Mutational analysis of a minibinder against RepB

The target was the bacterial plasmid replication protein RepB.

Target sequence: MRLKMLKELFSAGVLRGATVIPSGNDQSAWKLMVHKLSGESVAVTVAAKPEDKIYIRLNAALMDAHRLGFRDVAVQLPEEFEREDSQRTGPLR

Starting binder sequence: GENFDFSMTLEIRGRNFVVKMAEKKGIYVVFEKIGDELRFFARYESKDADAWIRELVRKVKSQ

In silico complex, binder last:
Amino acid sequence: MRLKMLKELFSAGVLRGATVIPSGNDQSAWKLMVHKLSGESVAVTVAAKPEDKIYIRLNAALMDAHRLGFRDVAVQLPEEFEREDSQRTGPLR
Amino acid sequence: GENFDFSMTLEIRGRNFVVKMAEKKGIYVVFEKIGDELRFFARYESKDADAWIRELVRKVKSQ
């Protein structure tokens, strides 16, 4: 769902919260999930496209949540986030 | 958002943390939630959230 619509839903008081989650296997890629009072959760999308917005910086996802109106956001860390050296040294190619 | 009007929650190794953004941009104050109590845990100054969160994770793992 695009940010413009989610902002309207926030103002209508039908959103419960937001959670930033990992996007796939990339430790530097995130998605922003928004939770409705109905129990449904939807991802923030790129404009009017059905494509999920992928954030390459955690702070970008946090700022979009703030723009929607959230002041508290849950963050789920990937399991591999703690293995910076083994991930960042890369394969010997 | 600015100083203490935005926070995030996360879990690291079964421990619960609340991170509050300070009024000056790029300052993060980390509290550990123990029961109903928030206890100061760490403070970071960084332009890169991935960097300071990785430092936080290392600190938790070293304890």
């Amino acid at each position: 769902m695009r940010l413009k619509m989610l902002k309207e839903l926030f103002s209508a008081g039908v959103l419960r919260g937001a959670t930033v989650i990992p996007s796939g296997n990339d430790q530097s890629a995130w998605k922003l999930m928004v939770h409705k009072l109905s129990g449904e959760s939807v991802a923030v999308t790129v404009a009017a496209k059905p494509e999920d917005k992928i954030y390459i910086r955690l702070n970008a996802a946090l700022m979009d949540a703030h723009r929607l109106g959230f002041r508290d956001v849950a963050v789920q860390l990937p399991e591999e986030f703690e293995r910076e050296d083994s991930q960042r040294t890369g394969p010997l190619r | 958002g600015e100083n203490f009007d935005f926070s995030m929650t996360l879990e690291i190794r079964g421990r619960n943390f609340v991170v509050k953004m300070a009024e000056k941009k790029g300052i993060y104050v980390v509290f550990e939630k123990i029961g109903d109590e928030l206890r100061f845990f760490a403070r970071y100054e960084s332009k890169d959230a991935d960097a300071w969160i990785r430092e936080l994770v290392r600190k938790v793992k070293s304890q």

All structures and binding effects described here were computed, and experiments would be needed to confirm them.

Round 1 changed binder Phe6 to Tyr in the first strand and Arg54 to Phe in the helix, and the variant was predicted to fall behind the parent sequence. Phe6 had rested against target Leu62, His66, Phe70, Arg71 and Val73, whereas Tyr6 kept only His66, suggesting that a hydroxyl suited this partly nonpolar site poorly. Phe54 still touched target Phe81 but lost arginine's hydrogen bond to its backbone. The binder also shifted, separating its Met8 from target Leu62 and its Ala49 from target Leu58.

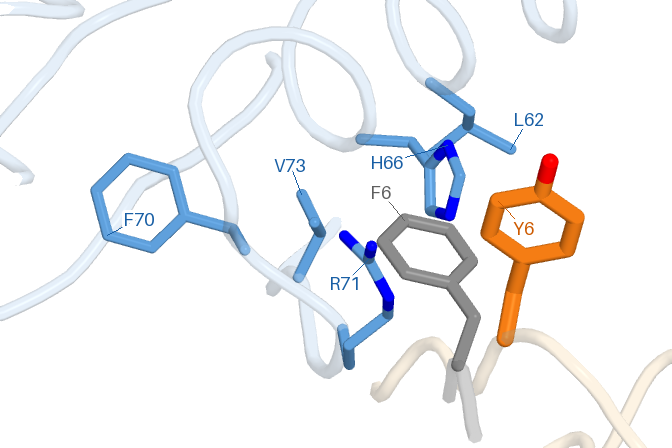
Binder Phe6 to Tyr near target Leu62, His66 and Phe70, with the old side chain in gray, the new one in orange and target residues in blue. Only one of the repeated predictions is pictured each time, with dashes for its possible hydrogen bonds; the text goes by what most predictions agree on, which may be fewer bonds.

In round 2, the helix mutations Ile53 to Met and Arg54 to Leu gave a predicted loss of affinity. Met53 met the same target residues as isoleucine, namely Leu58, Leu77 and Phe81. Leu54 stayed against target Phe81, but its nonpolar side chain could not hydrogen bond to the backbone there, a possible source of the loss.

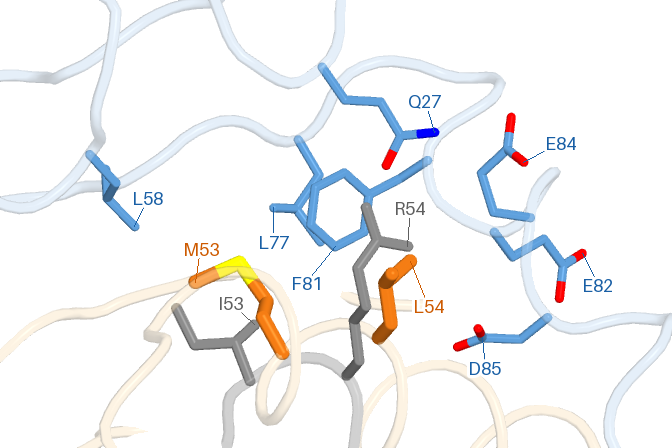
Binder Ile53 to Met and Arg54 to Leu near target Leu58, Leu77 and Phe81.

For round 3, with Ser7 to Arg in the binder's first strand and Lys61 to Arg in its helix, the computed verdict was steady binding. Position 7 kept its backbone hydrogen bonds to target Arg71 and Val73, while a salt bridge replaced its hydrogen bond to target Asp72. Arg61 preserved lysine's salt bridge to target Glu82, and binder Ala49 lost touch with target Leu58. Neither mutation was kept.

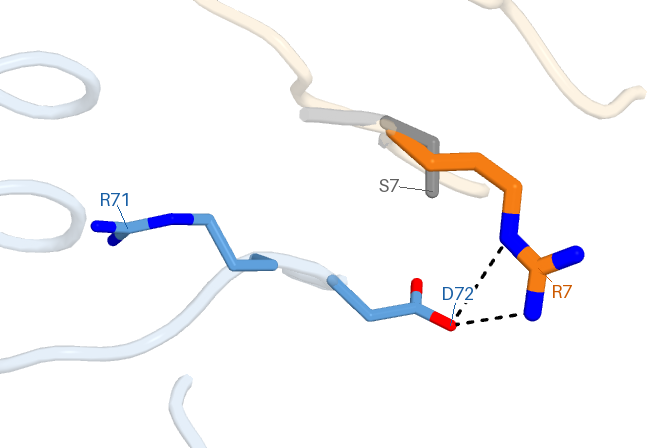
Binder Ser7 to Arg beside target Arg71 and Asp72.

Ser7 to Glu and Arg54 to Leu, placed in the parent sequence in round 4, shifted predicted binding unfavorably. Glu7 retained the backbone pairing but gave up the hydrogen bond to target Asp72 and set a negative charge beside that acid. Leu54 reached target Asp85 but again lacked the bond to the Phe81 backbone. Either change could have been responsible.

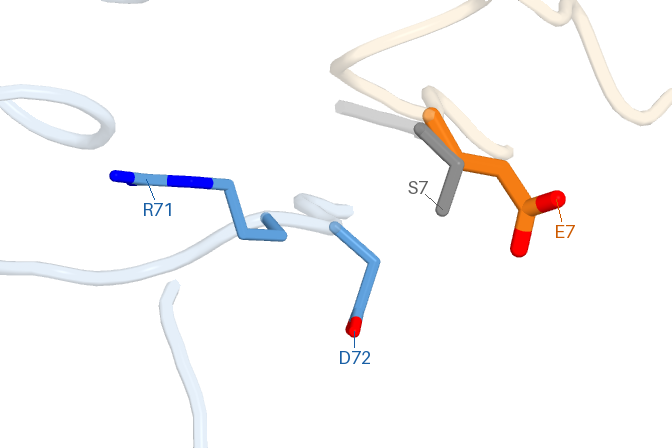
Binder Ser7 to Glu beside target Arg71 and Asp72.

The round 5 binder, carrying Ser7 to Met and Asp48 to Gln, was expected to come out level with the parent sequence, which was retained. Met7 lay against target Asp72 without serine's hydrogen bond, and the backbone pairing held. Loop position 48 made no lasting target contact as either residue.

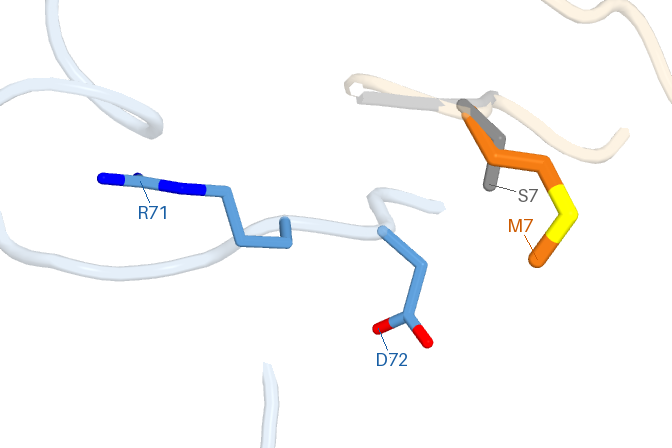
Binder Ser7 to Met beside target Arg71 and Asp72.

In round 6, binder Phe6 to Met and Ser7 to Thr gave a predicted gain in affinity. Met6 kept target Leu62, His66, Arg71 and Val73 and exchanged Phe70 for Ala65, perhaps because a flexible chain fitted the site more closely than a ring. Thr7 kept the backbone pairing and replaced the hydrogen bond to target Asp72 with packing, and its branched side chain is of a kind that generally favors strands. The two effects could not be separated, and both mutations entered the parent sequence.

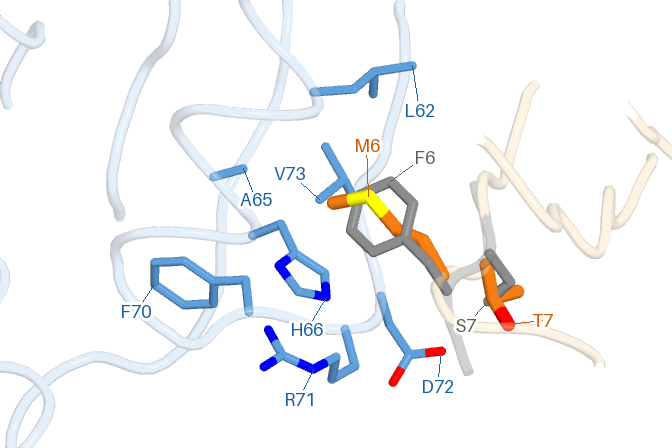
Binder Phe6 to Met and Ser7 to Thr near target Leu62, Ala65, His66 and Asp72.

For round 7, with Asp5 to Glu and Val57 to Ile in the binder, the computed verdict was weaker binding. Strand position 5 only grazed target His66 and Arg71, before and after. In the helix, the larger Ile57 met target Leu77 and Phe81 in place of Glu82. Binder Lys61 lost its salt bridge to target Glu82, and binder Arg58 approached the like charge of target Arg88, which may have outweighed the new packing.

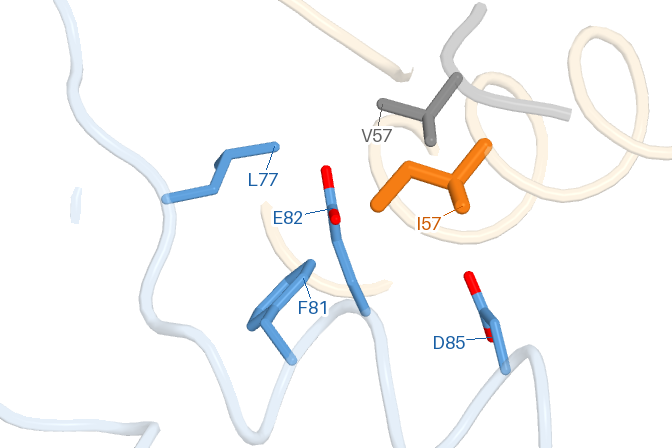
Binder Val57 to Ile near target Leu77, Phe81 and Glu82.

Leu10 to Ile and Asp50 to Glu, placed in the parent sequence in round 8, left predicted binding where it was and were set aside. In the first strand, Ile10 touched target Leu77 as leucine had. In the helix, Asp50 had hydrogen bonded to the backbone of target Leu58, whereas the longer Glu50 bonded to target Trp30 and lay against Phe81. Binder Lys61 traded its salt bridge for hydrogen bonds to the target backbone at Glu82 and Arg83.

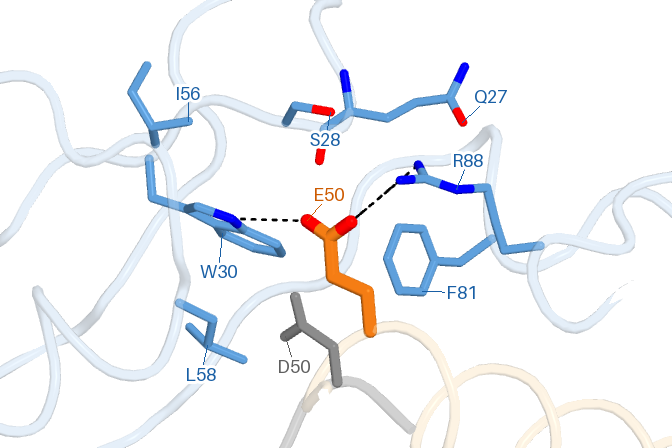
Binder Asp50 to Glu near target Trp30, Leu58 and Phe81.

Round 9 combined binder Met21 to Leu, in the second strand, with Ala49 to Lys, in the helix, and was predicted to match the parent sequence. Leu21 only brushed target Leu62, against which methionine had packed. Lys49 exchanged alanine's contact with target Leu58 for packing and a backbone hydrogen bond with Asn59. These changes may have offset each other, and the parent sequence stood.

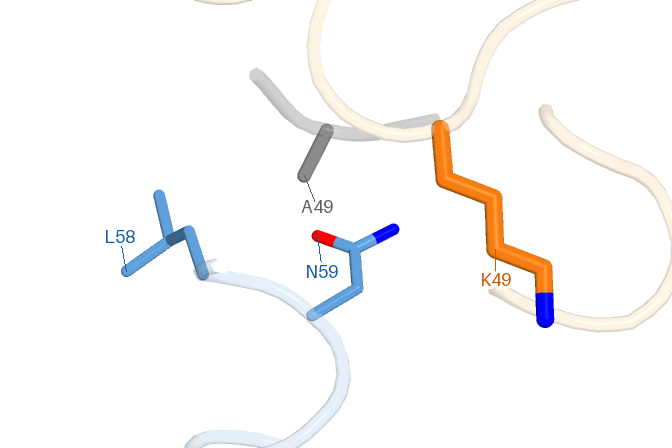
Binder Ala49 to Lys beside target Leu58 and Asn59.

In round 10, binder Thr7 to His and Arg54 to Ser led to lower predicted affinity. His7 added a hydrogen bond to target Asp72, but the short Ser54 scarcely reached target Phe81, and the salt bridge from binder Lys61 to target Glu82 gave way to a hydrogen bond with its backbone. The lost packing plausibly mattered more than removing arginine's charge from the vicinity of target Arg88.

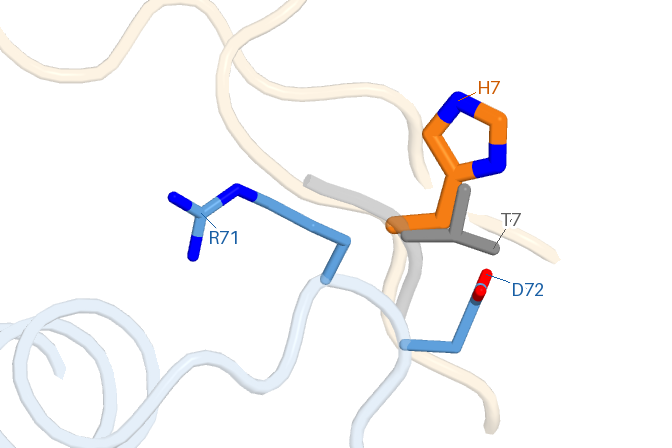
Binder Thr7 to His beside target Arg71 and Asp72.

For round 11, with Asp5 to His and Thr7 to Ala in the binder, modelled binding held steady, and neither mutation was adopted. His5 remained at the fringe of the interface. Ala7 lost contact with target Asp72 but kept the backbone pairing, suggesting that this position worked largely through its main chain.

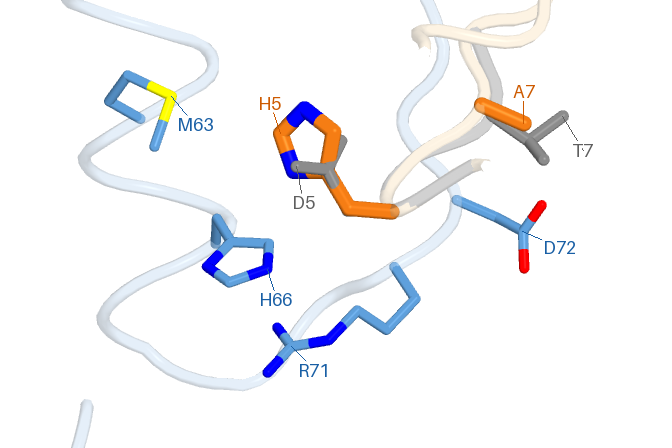
Binder Asp5 to His and Thr7 to Ala near target His66, Arg71 and Asp72.

Thr9 to Ser and Val57 to Ile, introduced into the parent sequence in round 12, moved predicted binding in the unfavorable direction. Ser9 preserved the backbone hydrogen bonds to target Val73 and Val75, and Ile57 added target Leu77 and Phe81 while keeping Glu82. The contacts did not explain the decline, although both variants containing Ile57 had now fared worse.

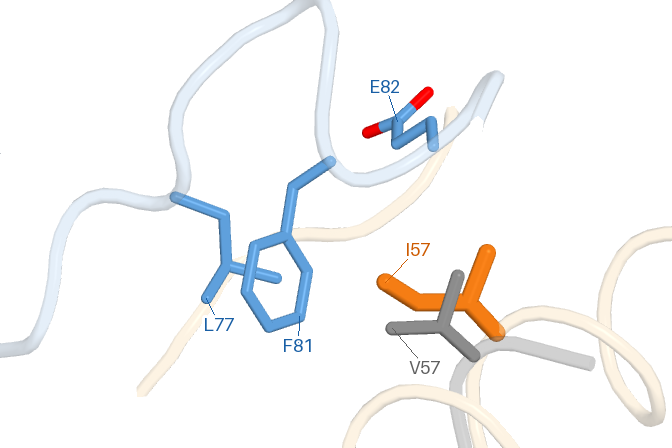
Binder Val57 to Ile beside target Leu77, Phe81 and Glu82.

The round 13 binder, with Arg54 to Lys and Lys61 to Tyr, was expected to test level with the parent sequence and was not carried forward. Lys54 maintained the packing against target Phe81, consistent with one long, basic side chain standing in for another. Tyr61 stayed against target Glu82, with a hydrogen bond in place of the salt bridge.

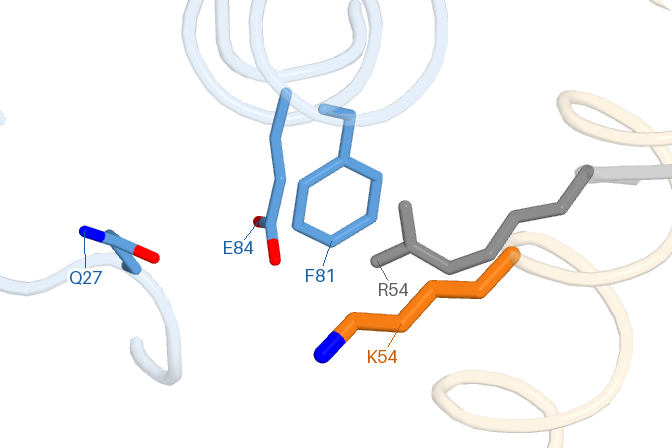
Binder Arg54 to Lys near target Gln27, Phe81 and Glu84.

In round 14, binder Lys47 to Arg and Asp50 to Glu gave parity in predicted affinity, leaving the parent sequence unchanged. Loop position 47 went from grazing target Asn59 to forming a backbone hydrogen bond with it. Glu50 kept the bond to the target Leu58 backbone, gained one to Trp30 and rested against Trp30, Leu58 and Phe81. The added contacts brought no evident benefit.

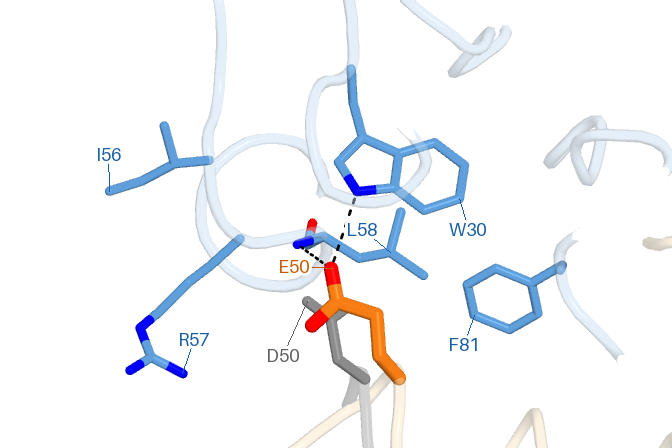
Binder Asp50 to Glu beside target Trp30, Leu58 and Phe81.

For round 15, with Met6 to Tyr and Glu23 to Ser in the binder, modelled binding worsened. Tyr6 hydrogen bonded to the backbone of target Leu62 and touched Asp72, but lost Ala65. Loop residue Ser23 gave up glutamate's faint contacts with target Asn59 and Met63. As in round 1, tyrosine may have been too bulky or polar for position 6, though it was never tested alone.

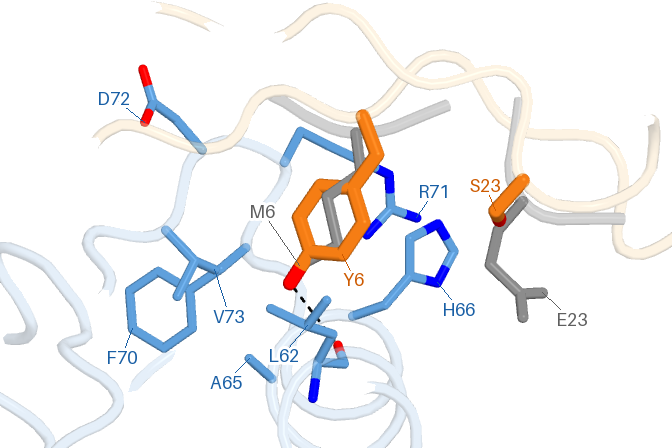
Binder Met6 to Tyr and Glu23 to Ser, shown with target Leu62, Ala65 and His66.

Leu10 to Lys and Lys47 to Arg, placed in the parent sequence in round 16, sharply weakened predicted binding. The binder could no longer be placed reliably on the target, so its new contacts were unknown. Because Arg47 had been tolerated in round 14, the likelier cause was Lys10, which introduced a charge where leucine had covered the nonpolar target Leu77.

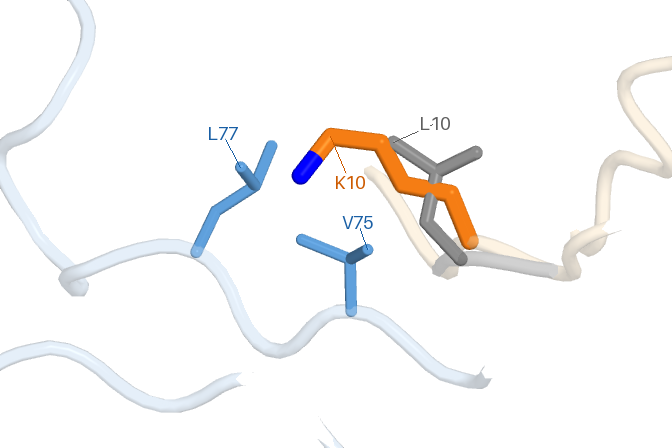
Binder Leu10 to Lys near target Val75 and Leu77, with the variant laid onto the pose of the parent sequence.

Round 17 paired binder Glu23 to Leu with Asp50 to Glu, and the variant was predicted to come out ahead of the parent sequence. Where Glu23 had only skimmed the target, Leu23 settled against its nonpolar Leu62 and Met63. Glu50 exchanged the bond to the target Leu58 backbone for hydrogen bonding and packing with Trp30. Target Glu82 lost its contact with binder Val57 and its salt bridge to binder Lys61. Since the earlier Glu50 variants had been neutral, Leu23 seemed the likelier contributor, but no variant isolated it. Both mutations were kept.

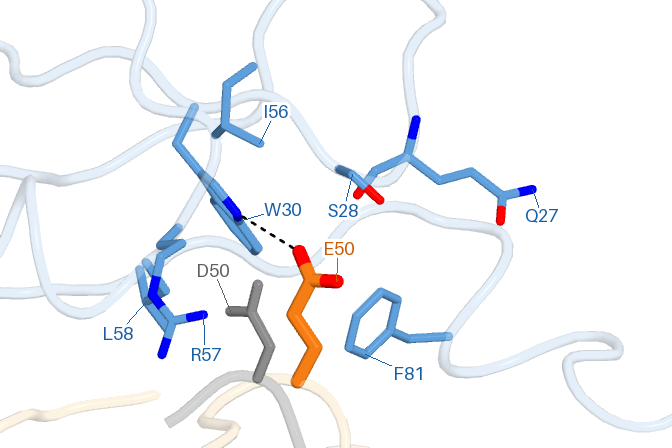
Binder Asp50 to Glu, shown with target Trp30, Leu58 and Phe81.

This variant was the best design overall, with predicted binding far better than at the start. It carried Phe6 to Met, Ser7 to Thr, Glu23 to Leu and Asp50 to Glu, and its interface was modelled with confidence.

Final binder sequence: GENFDMTMTLEIRGRNFVVKMALKKGIYVVFEKIGDELRFFARYESKDAEAWIRELVRKVKSQ

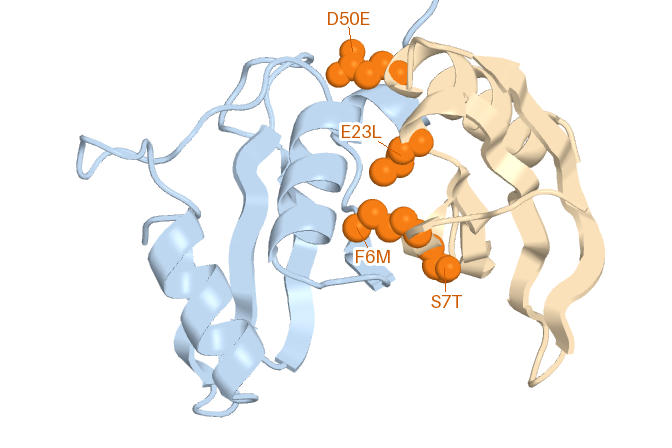
The final complex, with the target in pale blue, the binder in pale orange and the side chains that differ from the start as orange spheres.

Overall, the predictions favored a binder whose first strand paired with the backbone of target Arg71, Val73 and Val75 through positions 7 and 9, both threonine in the best design. Around this pairing they favored nonpolar binder side chains: a flexible Met6 against target Leu62, Ala65 and His66, Met8 against target Val75, Leu10 and Ile12 against target Leu77, and Leu23 against target Leu62 and Met63. In the binder helix, they favored Ile53, a compact Val57 and a long, basic residue at position 54 around target Phe81, and they accommodated Glu50 at target Trp30 and a salt-bridging or hydrogen-bonding residue at position 61 facing target Glu82. Although mutations were always tested in pairs, the predictions argued against tyrosine at binder position 6, short or purely nonpolar residues at 54, isoleucine at 57 and, most strongly, a charged residue such as lysine at 10.